Q: What chemical problem does this site pose? The target is an XRE family transcriptional regulator from Butyricimonas (the sequence may be one domain of it), and the binder is a nanobody.
Target sequence: MKTKVQLYTSEKAKQYRLDADMSLRYLGDCLNVSHTFIHDVEDPEKDQAYNLNHINELAKIFKCTLWDFIPEKPL
Starting binder sequence: QVQLVESGGGSVQPGESLRLSCQASGRPVSSLTMAWYRQAPGKQRELVARIFKTGLTNYGDSAWGRFTISRDNTRNTVYLQMTSLNVEDTAVYYCNGRYYERGDRLEVYEYWGRGTQVTVSS

Predicted structure:
């Protein structure tokens, strides 16, 4: 099970992916990870979560800030 | 090309409400990620609220659950409903829109309105 902060990050990244009409495979290619990893990260019932390096790359891909994926206050 | 025009700004007293409007042209707002930012004198522009194409919303800390972003696809307009306004909310409020194009890499296109002034003073 993901923690609350991991769920927050996964949901924000999923919304950016959907807004850009990206498939799981497209985003996986951008992050140099498998589409299965993206699938599992987006599944709230799985343990997989984005790490800090992934979050940094997401911000670069979507041309946004790391704060878009990380809550300011602890959850 | 996308154009964004804000309206609804003005002067109010603390505790009052305002609704800002941002009318888009050139693309449907349903195809854009829309947001409100604000900039007070001497401060950096900060996120107030965002609405994704899916309809999910995201708020900056400054909103404190007092502000609501919404979208009307038939009027091609995004709103910011502001309640319980205080002096710290005084700023120029800017409408922002983004859309994406996939290719060899993701291209991000971003547009800004000219802004609308909100002044809260007693």

A: The site mixes charge with grease. The target offers acids (E11, D19, D21, D68, E72), lysines (K12, K63, K73) and a greasy patch around A20, M22, I61 and F62. A binder has to pair the charges while burying something nonpolar in the patch. In the starting design, CDR2 covers the Q15, Y16 and D19 stretch, while CDR3 reaches A20, M22 and F62. Numbering runs sequentially along each chain, so it is not a standard antibody scheme. Structures and binding effects alike come from a structure prediction model and its scoring of the interface; none is measured.

Q: Start in CDR3 of the binder. Determine whether binding rises after Y to R at position 100.

A: No, it is predicted to fall, and by a wide margin, so the starting design remains the best design so far. Y100 packs against the target's D19 and A20. The model gives no reliable placement for R100, so its new contacts can't be read. A likely reason for the drop is the loss of the aromatic ring: arginine could in principle suit the acid D19, but that doesn't rescue it here.

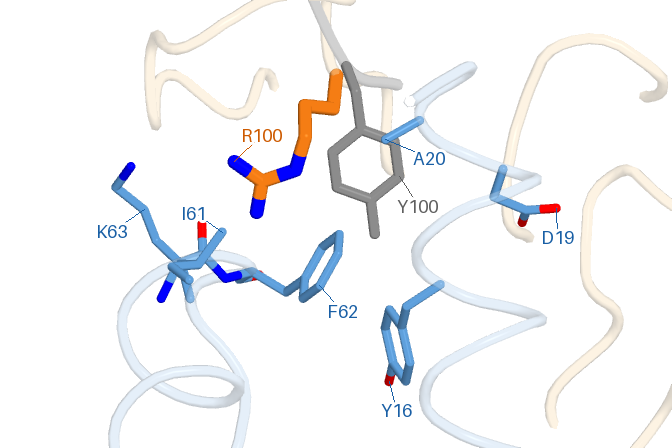
Y to R at position 100, laid onto the earlier design's pose near target residues Y16, D19, A20, I61, F62 and K63, with the old side chain gray, the new one orange and the target's residues blue. Only one of the repeated predictions is pictured each time, with dashes for its possible hydrogen bonds; a bond that most other predictions lack is treated as absent in the text.

Q: Is the variant with R to L at position 98, also in CDR3, predicted to bind the target more strongly?

A: No, it appears comparable, and the best design so far is unchanged. The R98 side chain hydrogen-bonds to the backbone of the target's F62 and K63, and L98 has only marginal contact with either. Elsewhere, R50 gains a hydrogen bond to Y16, and Y100 gains packing on F62 and a hydrogen bond to its backbone, while R102 loses its bond to the backbone of A20. The gains may offset the losses.

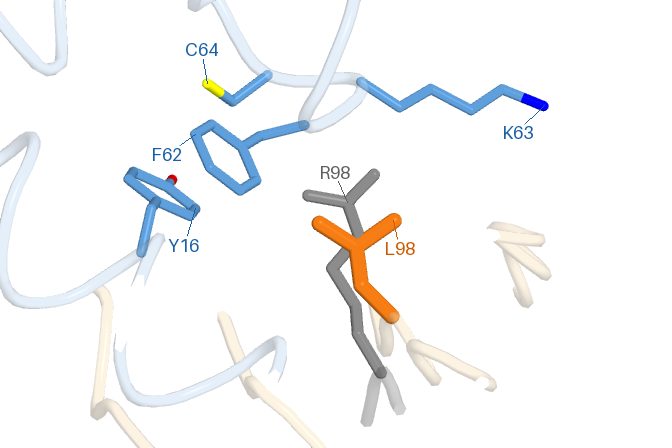
R to L at position 98, with target residues Y16, F62, K63 and C64.

Q: I'm deciding whether to order a double variant: T to I at position 54 in CDR2 and R to E at position 102 in CDR3. Does it bind better or worse than the best design so far?

A: Worse; predicted binding drops sharply, and neither mutation is kept. T54 hydrogen-bonds to the target's Q15 and packs on L18. R102 hydrogen-bonds to the backbone of A20 and D21 and packs on D21, M22 and Y26. Neither new side chain is placed reliably. An acid at 102 would sit in the neighborhood of the target's D21, so charge repulsion is a plausible part of the loss, but the step can't separate the two mutations.

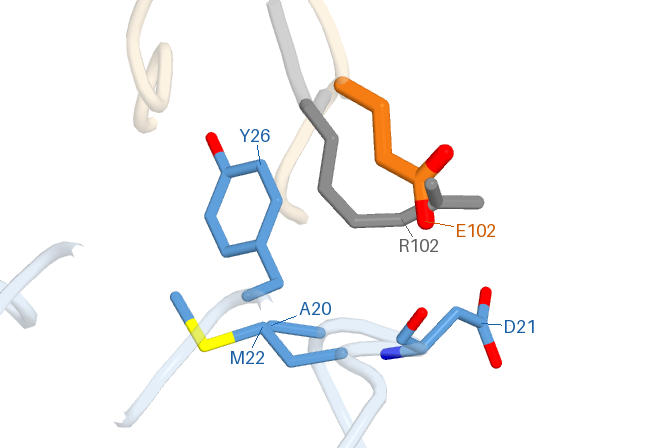
R to E at position 102, laid onto the earlier design's pose near target residues A20, D21, M22 and Y26.

Q: Determine whether binding rises after R to K at position 102 together with V to R at position 108, both in CDR3.

A: No, it is predicted to fall, though less drastically than in the previous step. The best design so far stands. K102 keeps the positive charge of R102 but isn't confidently placed, so the old contacts with A20, D21, M22 and Y26 can't be assumed to survive. V108 packs on the target's K63, and R108 would bring a second positive charge near that lysine, which may hurt. The blame can't be divided.

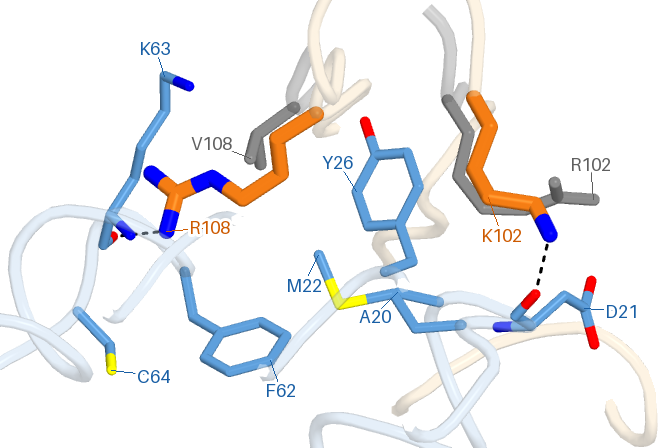
R to K at position 102 and V to R at position 108, with target residues A20, D21, M22, Y26, F62, K63 and C64.

Q: Back to position 100. Is the Y to D variant predicted to bind the target more strongly?

A: No, it appears to bind far more weakly, and Y100 stays. The ring that packs on D19 and A20 is gone, and D100 has no dependable pose. Aspartate is small and negatively charged, so it gives up the aromatic surface and probably meets repulsion from the target's D19. With arginine also failing here, the shared feature of both losses is the missing ring, not the sign of the charge.

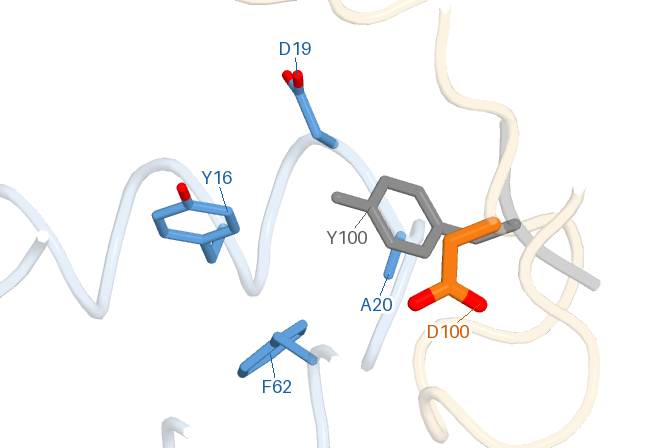
Y to D at position 100, laid onto the earlier design's pose near target residues Y16, D19, A20 and F62.

Q: I'm deciding whether to order the variant with R to K at position 50, in CDR2. Better or worse than the best design so far?

A: Worse; binding is predicted to drop, and R50 is retained. R50 forms a salt bridge with the target's D68. K50 hydrogen-bonds to Y16 instead, and the salt bridge disappears. Both residues are positively charged, so charge alone does not seem to be enough; losing the pairing with D68 is the likely cost.

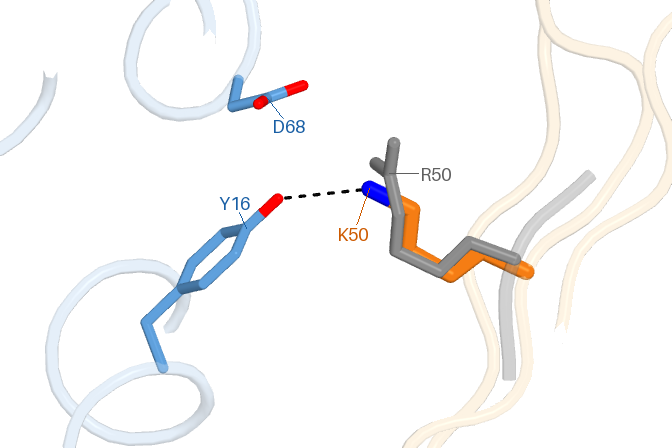
R to K at position 50, with target residues Y16 and D68.

Q: Determine whether binding rises after R to G at position 50 combined with L to A at position 106 in CDR3.

A: No, it is predicted to fall heavily, and the best design so far is untouched. Glycine has no side chain to pair with D68. L106 packs on the target's A20, M22, I61 and F62, and its backbone hydrogen-bonds to K63. Alanine offers much less nonpolar surface for that patch. Either loss could matter, and neither new residue is confidently placed, so the damage can't be apportioned.

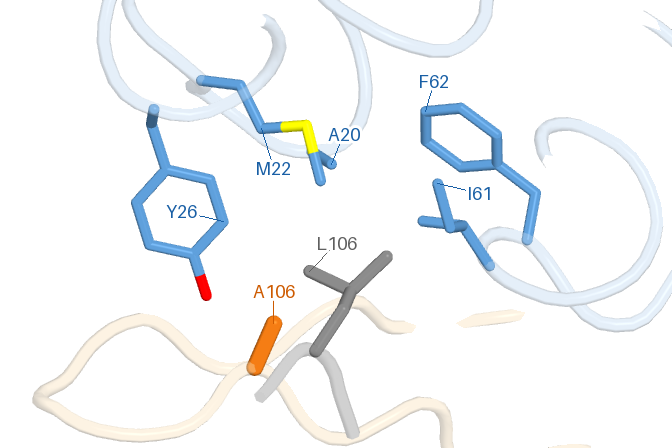
L to A at position 106, laid onto the earlier design's pose near target residues A20, M22, Y26, I61 and F62.

Q: Is the variant with T to Y at position 33 in CDR1 and R to S at position 102 predicted to bind the target more strongly?

A: No, it appears to bind far more weakly, and both mutations are dropped. T33 hydrogen-bonds to the target's D19, and R102 supplies the contacts around A20, D21, M22 and Y26. Serine is short and uncharged, so it probably can't replace the arginine, while tyrosine is much bulkier than threonine. With neither residue placed reliably, the share of each stays open.

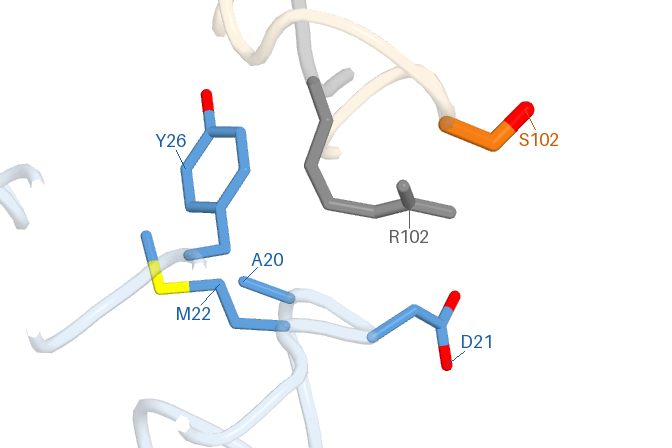
R to S at position 102, laid onto the earlier design's pose near target residues A20, D21, M22 and Y26.

Q: I'm deciding whether to order T to Y at position 33 with L to F at position 106. Does that bind better or worse?

A: Worse; predicted binding drops by a large margin, and the best design so far holds. F106 is still greasy, so polarity isn't the issue at that position; its different size and shape may not suit the patch that L106 fills. But Y33 is present again and could be the cause, and the model is unsure where either side chain goes.

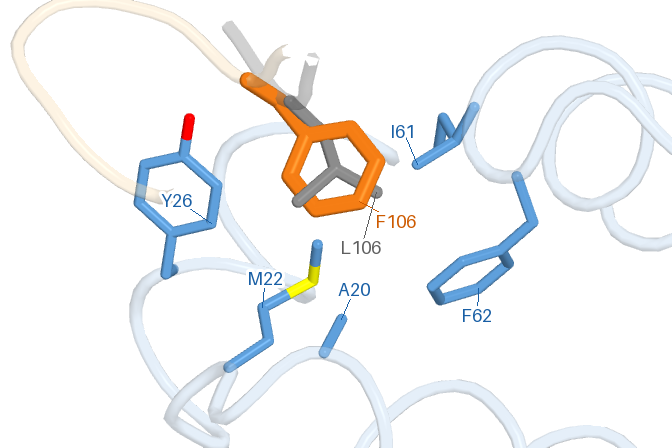
L to F at position 106, with target residues A20, M22, Y26, I61 and F62.

Q: Determine whether binding rises after L to K at position 56, in CDR2.

A: Yes, it is predicted to rise, and this variant becomes the best design so far. L56 packs on the target's Q15. K56 keeps that packing and adds a salt bridge with E11. As the only mutation in this step, it earns the credit, and pairing a positive charge with the acid E11 is the likely reason.

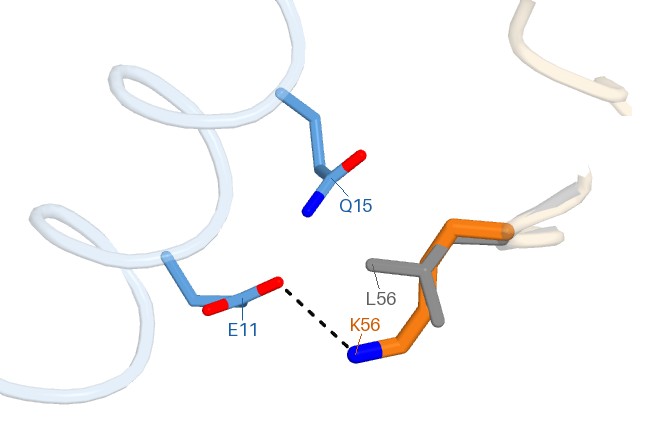
L to K at position 56, with target residues E11 and Q15.

Q: With K56 in place, is the variant with T to K at position 33 and R to V at position 102 predicted to bind the target more strongly?

A: No, it appears to bind more weakly, and both mutations are left out. K33 packs on D19 but no longer hydrogen-bonds to it. V102 still packs on M22 and Y26, yet loses the contacts with A20 and D21. There are gains elsewhere, including a salt bridge from the binder's D61 to the target's K73, but they don't compensate. The lost polar contacts of R102 may weigh most, though the pair isn't separated.

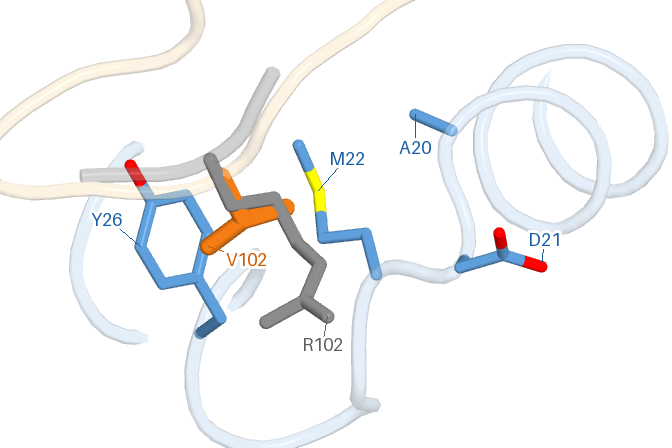
R to V at position 102, with target residues A20, D21, M22 and Y26.

Q: I'm deciding whether to order T to I at position 57 with N to D at position 58, both in CDR2. Better or worse than the best design so far?

A: Better; binding is predicted to improve, and both mutations carry forward. N58 packs on the target's K12. D58 keeps that packing and adds a salt bridge, a natural match of negative with positive. Position 57 has no steady contact with the target before or after, so the contacts point to D58, but I57 isn't tested alone and may contribute indirectly.

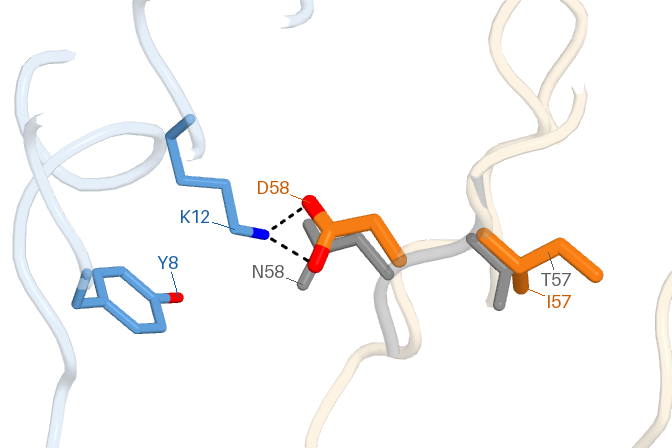
N to D at position 58 and T to I at position 57, with target residues Y8 and K12.

Q: Determine whether binding rises after F to R at position 52 in CDR2 together with V to D at position 108.

A: No, it is predicted to fall severely, and the best design so far is kept. F52 packs on the target's Q15, Y16 and D19, and V108 on F62 and K63. Replacing both with charged residues removes nonpolar surface from two places at once, which is the probable problem. D108 might have been expected to pair with K63, but neither new side chain has a trustworthy position.

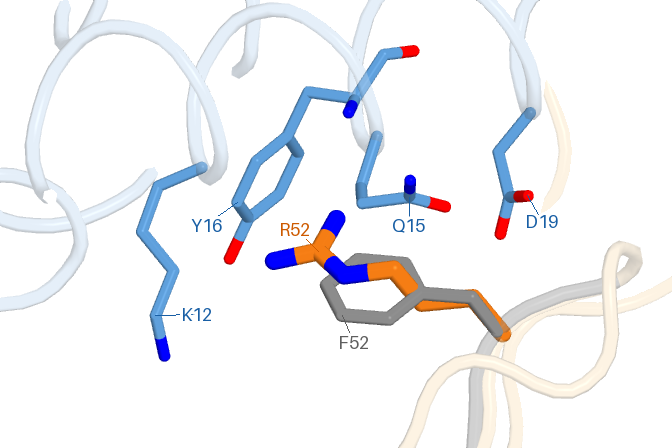
F to R at position 52, laid onto the earlier design's pose near target residues K12, Q15, Y16 and D19.

Q: Is the variant with T to S at position 54 and K to F at position 56 predicted to bind the target more strongly?

A: Yes, it appears to bind more strongly, and it becomes the best design so far. S54 keeps the hydrogen bond to Q15 but gives up packing on L18. By this point K56 is packing on Q15 without its earlier salt bridge to E11, and F56 packs on both residues. F52 also picks up packing on K12, and Y100 a hydrogen bond to the backbone of F62. Not everything improves: R102 loses its contacts with A20 and M22 and its packing on D21. The broader packing of F56 is a reasonable explanation, but S54 arrives with it.

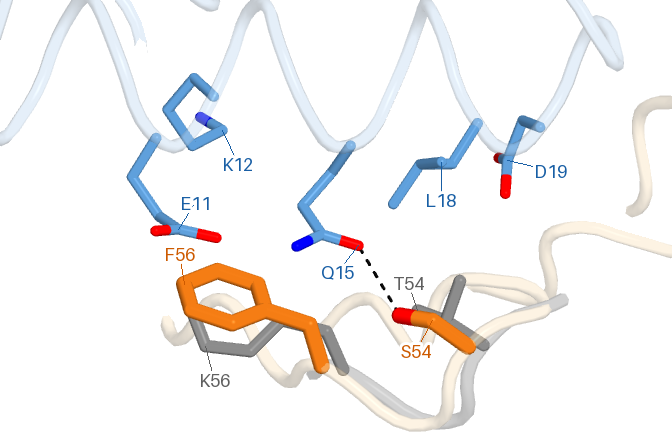
T to S at position 54 and K to F at position 56, with target residues E11, K12, Q15, L18 and D19.

Q: I'm deciding whether to order the variant with G to N at position 103, in CDR3. Better or worse?

A: Neither; it is predicted to be about the same, so G103 stays. G103 has only a glancing contact with the target's Y26, and N103 has no steady contact at all. With so little at stake in either version, a flat result makes sense.

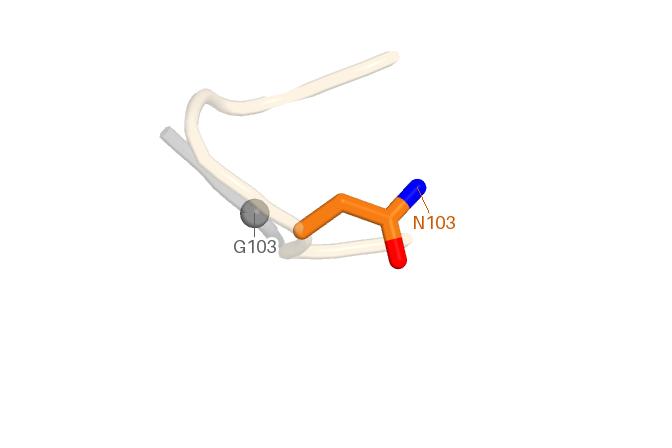
G to N at position 103, where no target residue is close enough to be drawn.

Q: Determine whether binding rises after S to N at position 54 together with V to Y at position 108.

A: No, it is predicted to fall, and the best design so far keeps S54 and V108. The direct contacts barely explain this: N54 still hydrogen-bonds to Q15, and Y108 still packs on K63. Around them, R98 gains contacts with Y16 and D19, while F52 loses its packing on K12 and the backbone of K53 loses its hydrogen bond to D19. Both new residues are larger than the ones they replace, which may disturb the fit, but which one matters is unknown.

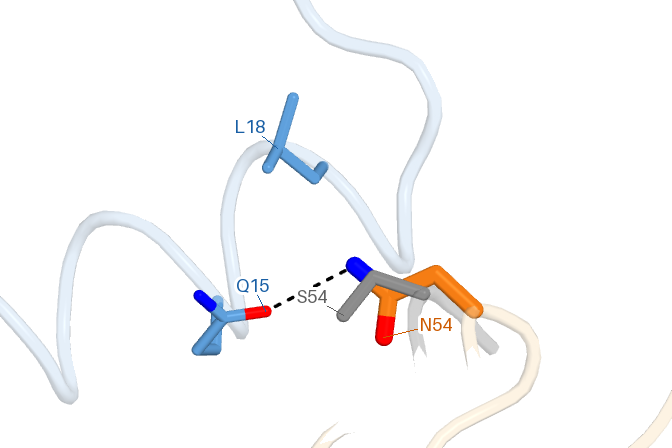
S to N at position 54, with target residues Q15 and L18.

Q: Is the variant with F to L at position 52 and G to N at position 103 predicted to bind the target more strongly?

A: No, it appears to bind far more weakly, and F52 remains. F52 packs on K12, Q15, Y16 and D19, whereas L52 reaches only Q15 and D19. The salt bridge between R50 and the target's D68 is lost too. Since N103 alone is predicted to be neutral in this same design, the loss points to L52. Leucine is greasy but lacks the aromatic ring, which probably accounts for the narrower packing.

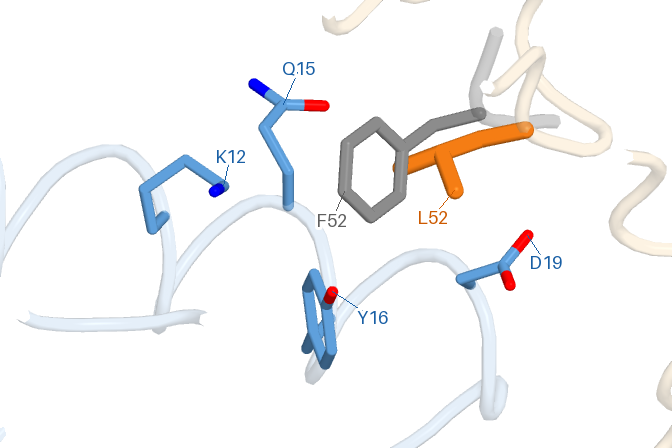
F to L at position 52, with target residues K12, Q15, Y16 and D19.

Q: I'm deciding whether to order D to N at position 58 with Y to R at position 100. Better or worse than the best design so far?

A: Worse; predicted binding drops steeply, and neither mutation is adopted. N58 gives up the negative charge that pairs with K12. R100 gives up the ring that packs on D19, A20 and F62. Arginine at 100 is already very costly on its own in the starting design, so it probably drives much of this loss; what N58 adds can't be told.

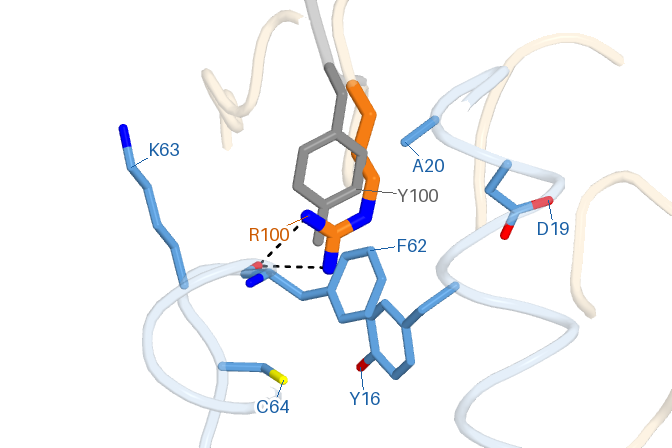
Y to R at position 100, with target residues Y16, D19, A20, F62, K63 and C64.

Q: Which design stands at the end?

A: The variant from the step that brings in S54 and F56 is the overall best, and it is predicted to bind far better than the start. It carries S54, F56, I57 and D58, all in CDR2.
Final binder sequence: QVQLVESGGGSVQPGESLRLSCQASGRPVSSLTMAWYRQAPGKQRELVARIFKSGFIDYGDSAWGRFTISRDNTRNTVYLQMTSLNVEDTAVYYCNGRYYERGDRLEVYEYWGRGTQVTVSS

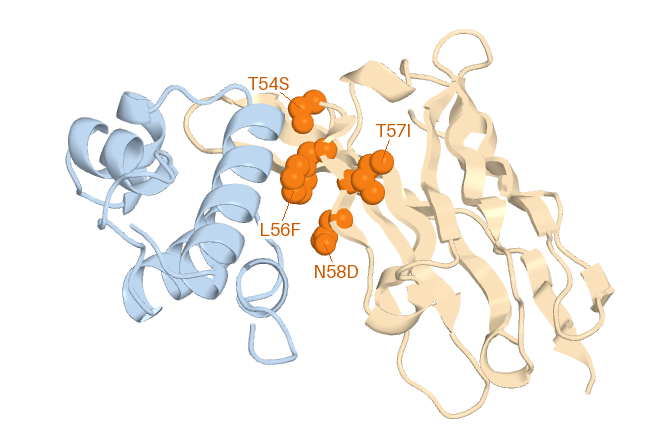
The whole final complex, with the target pale blue, the binder pale orange, and the side chains that differ from the start shown as orange spheres.

Q: What does this target want from a binder?

A: The predictions favor aromatic rings at two positions: F52 across K12, Q15, Y16 and D19, and Y100 against D19, A20 and F62. They favor arginine at 50, paired with D68; even lysine is worse there. They favor a negative charge at 58 to meet K12, though that gain arrives alongside I57. At 56, lysine improves on leucine, and phenylalanine does better still, with S54 as its partner.

Other lessons are less certain, because the mutations are always paired. Keeping L106 in the greasy patch looks wise, as do R102 near D21 and Y26, T33 beside D19, and V108 on K63: every replacement tried at these positions sits in a losing variant. At 54, a small residue that hydrogen-bonds to Q15 seems suitable. Positions 98 and 103 tolerate the one change each receives alone.

What to avoid is charge in place of the rings at 52 and 100, and trading away the partners of D68 and K12. One loose end is the binder's D61, which sits near the target's E72 with the same charge and is never varied, so whether changing it would help is an open question.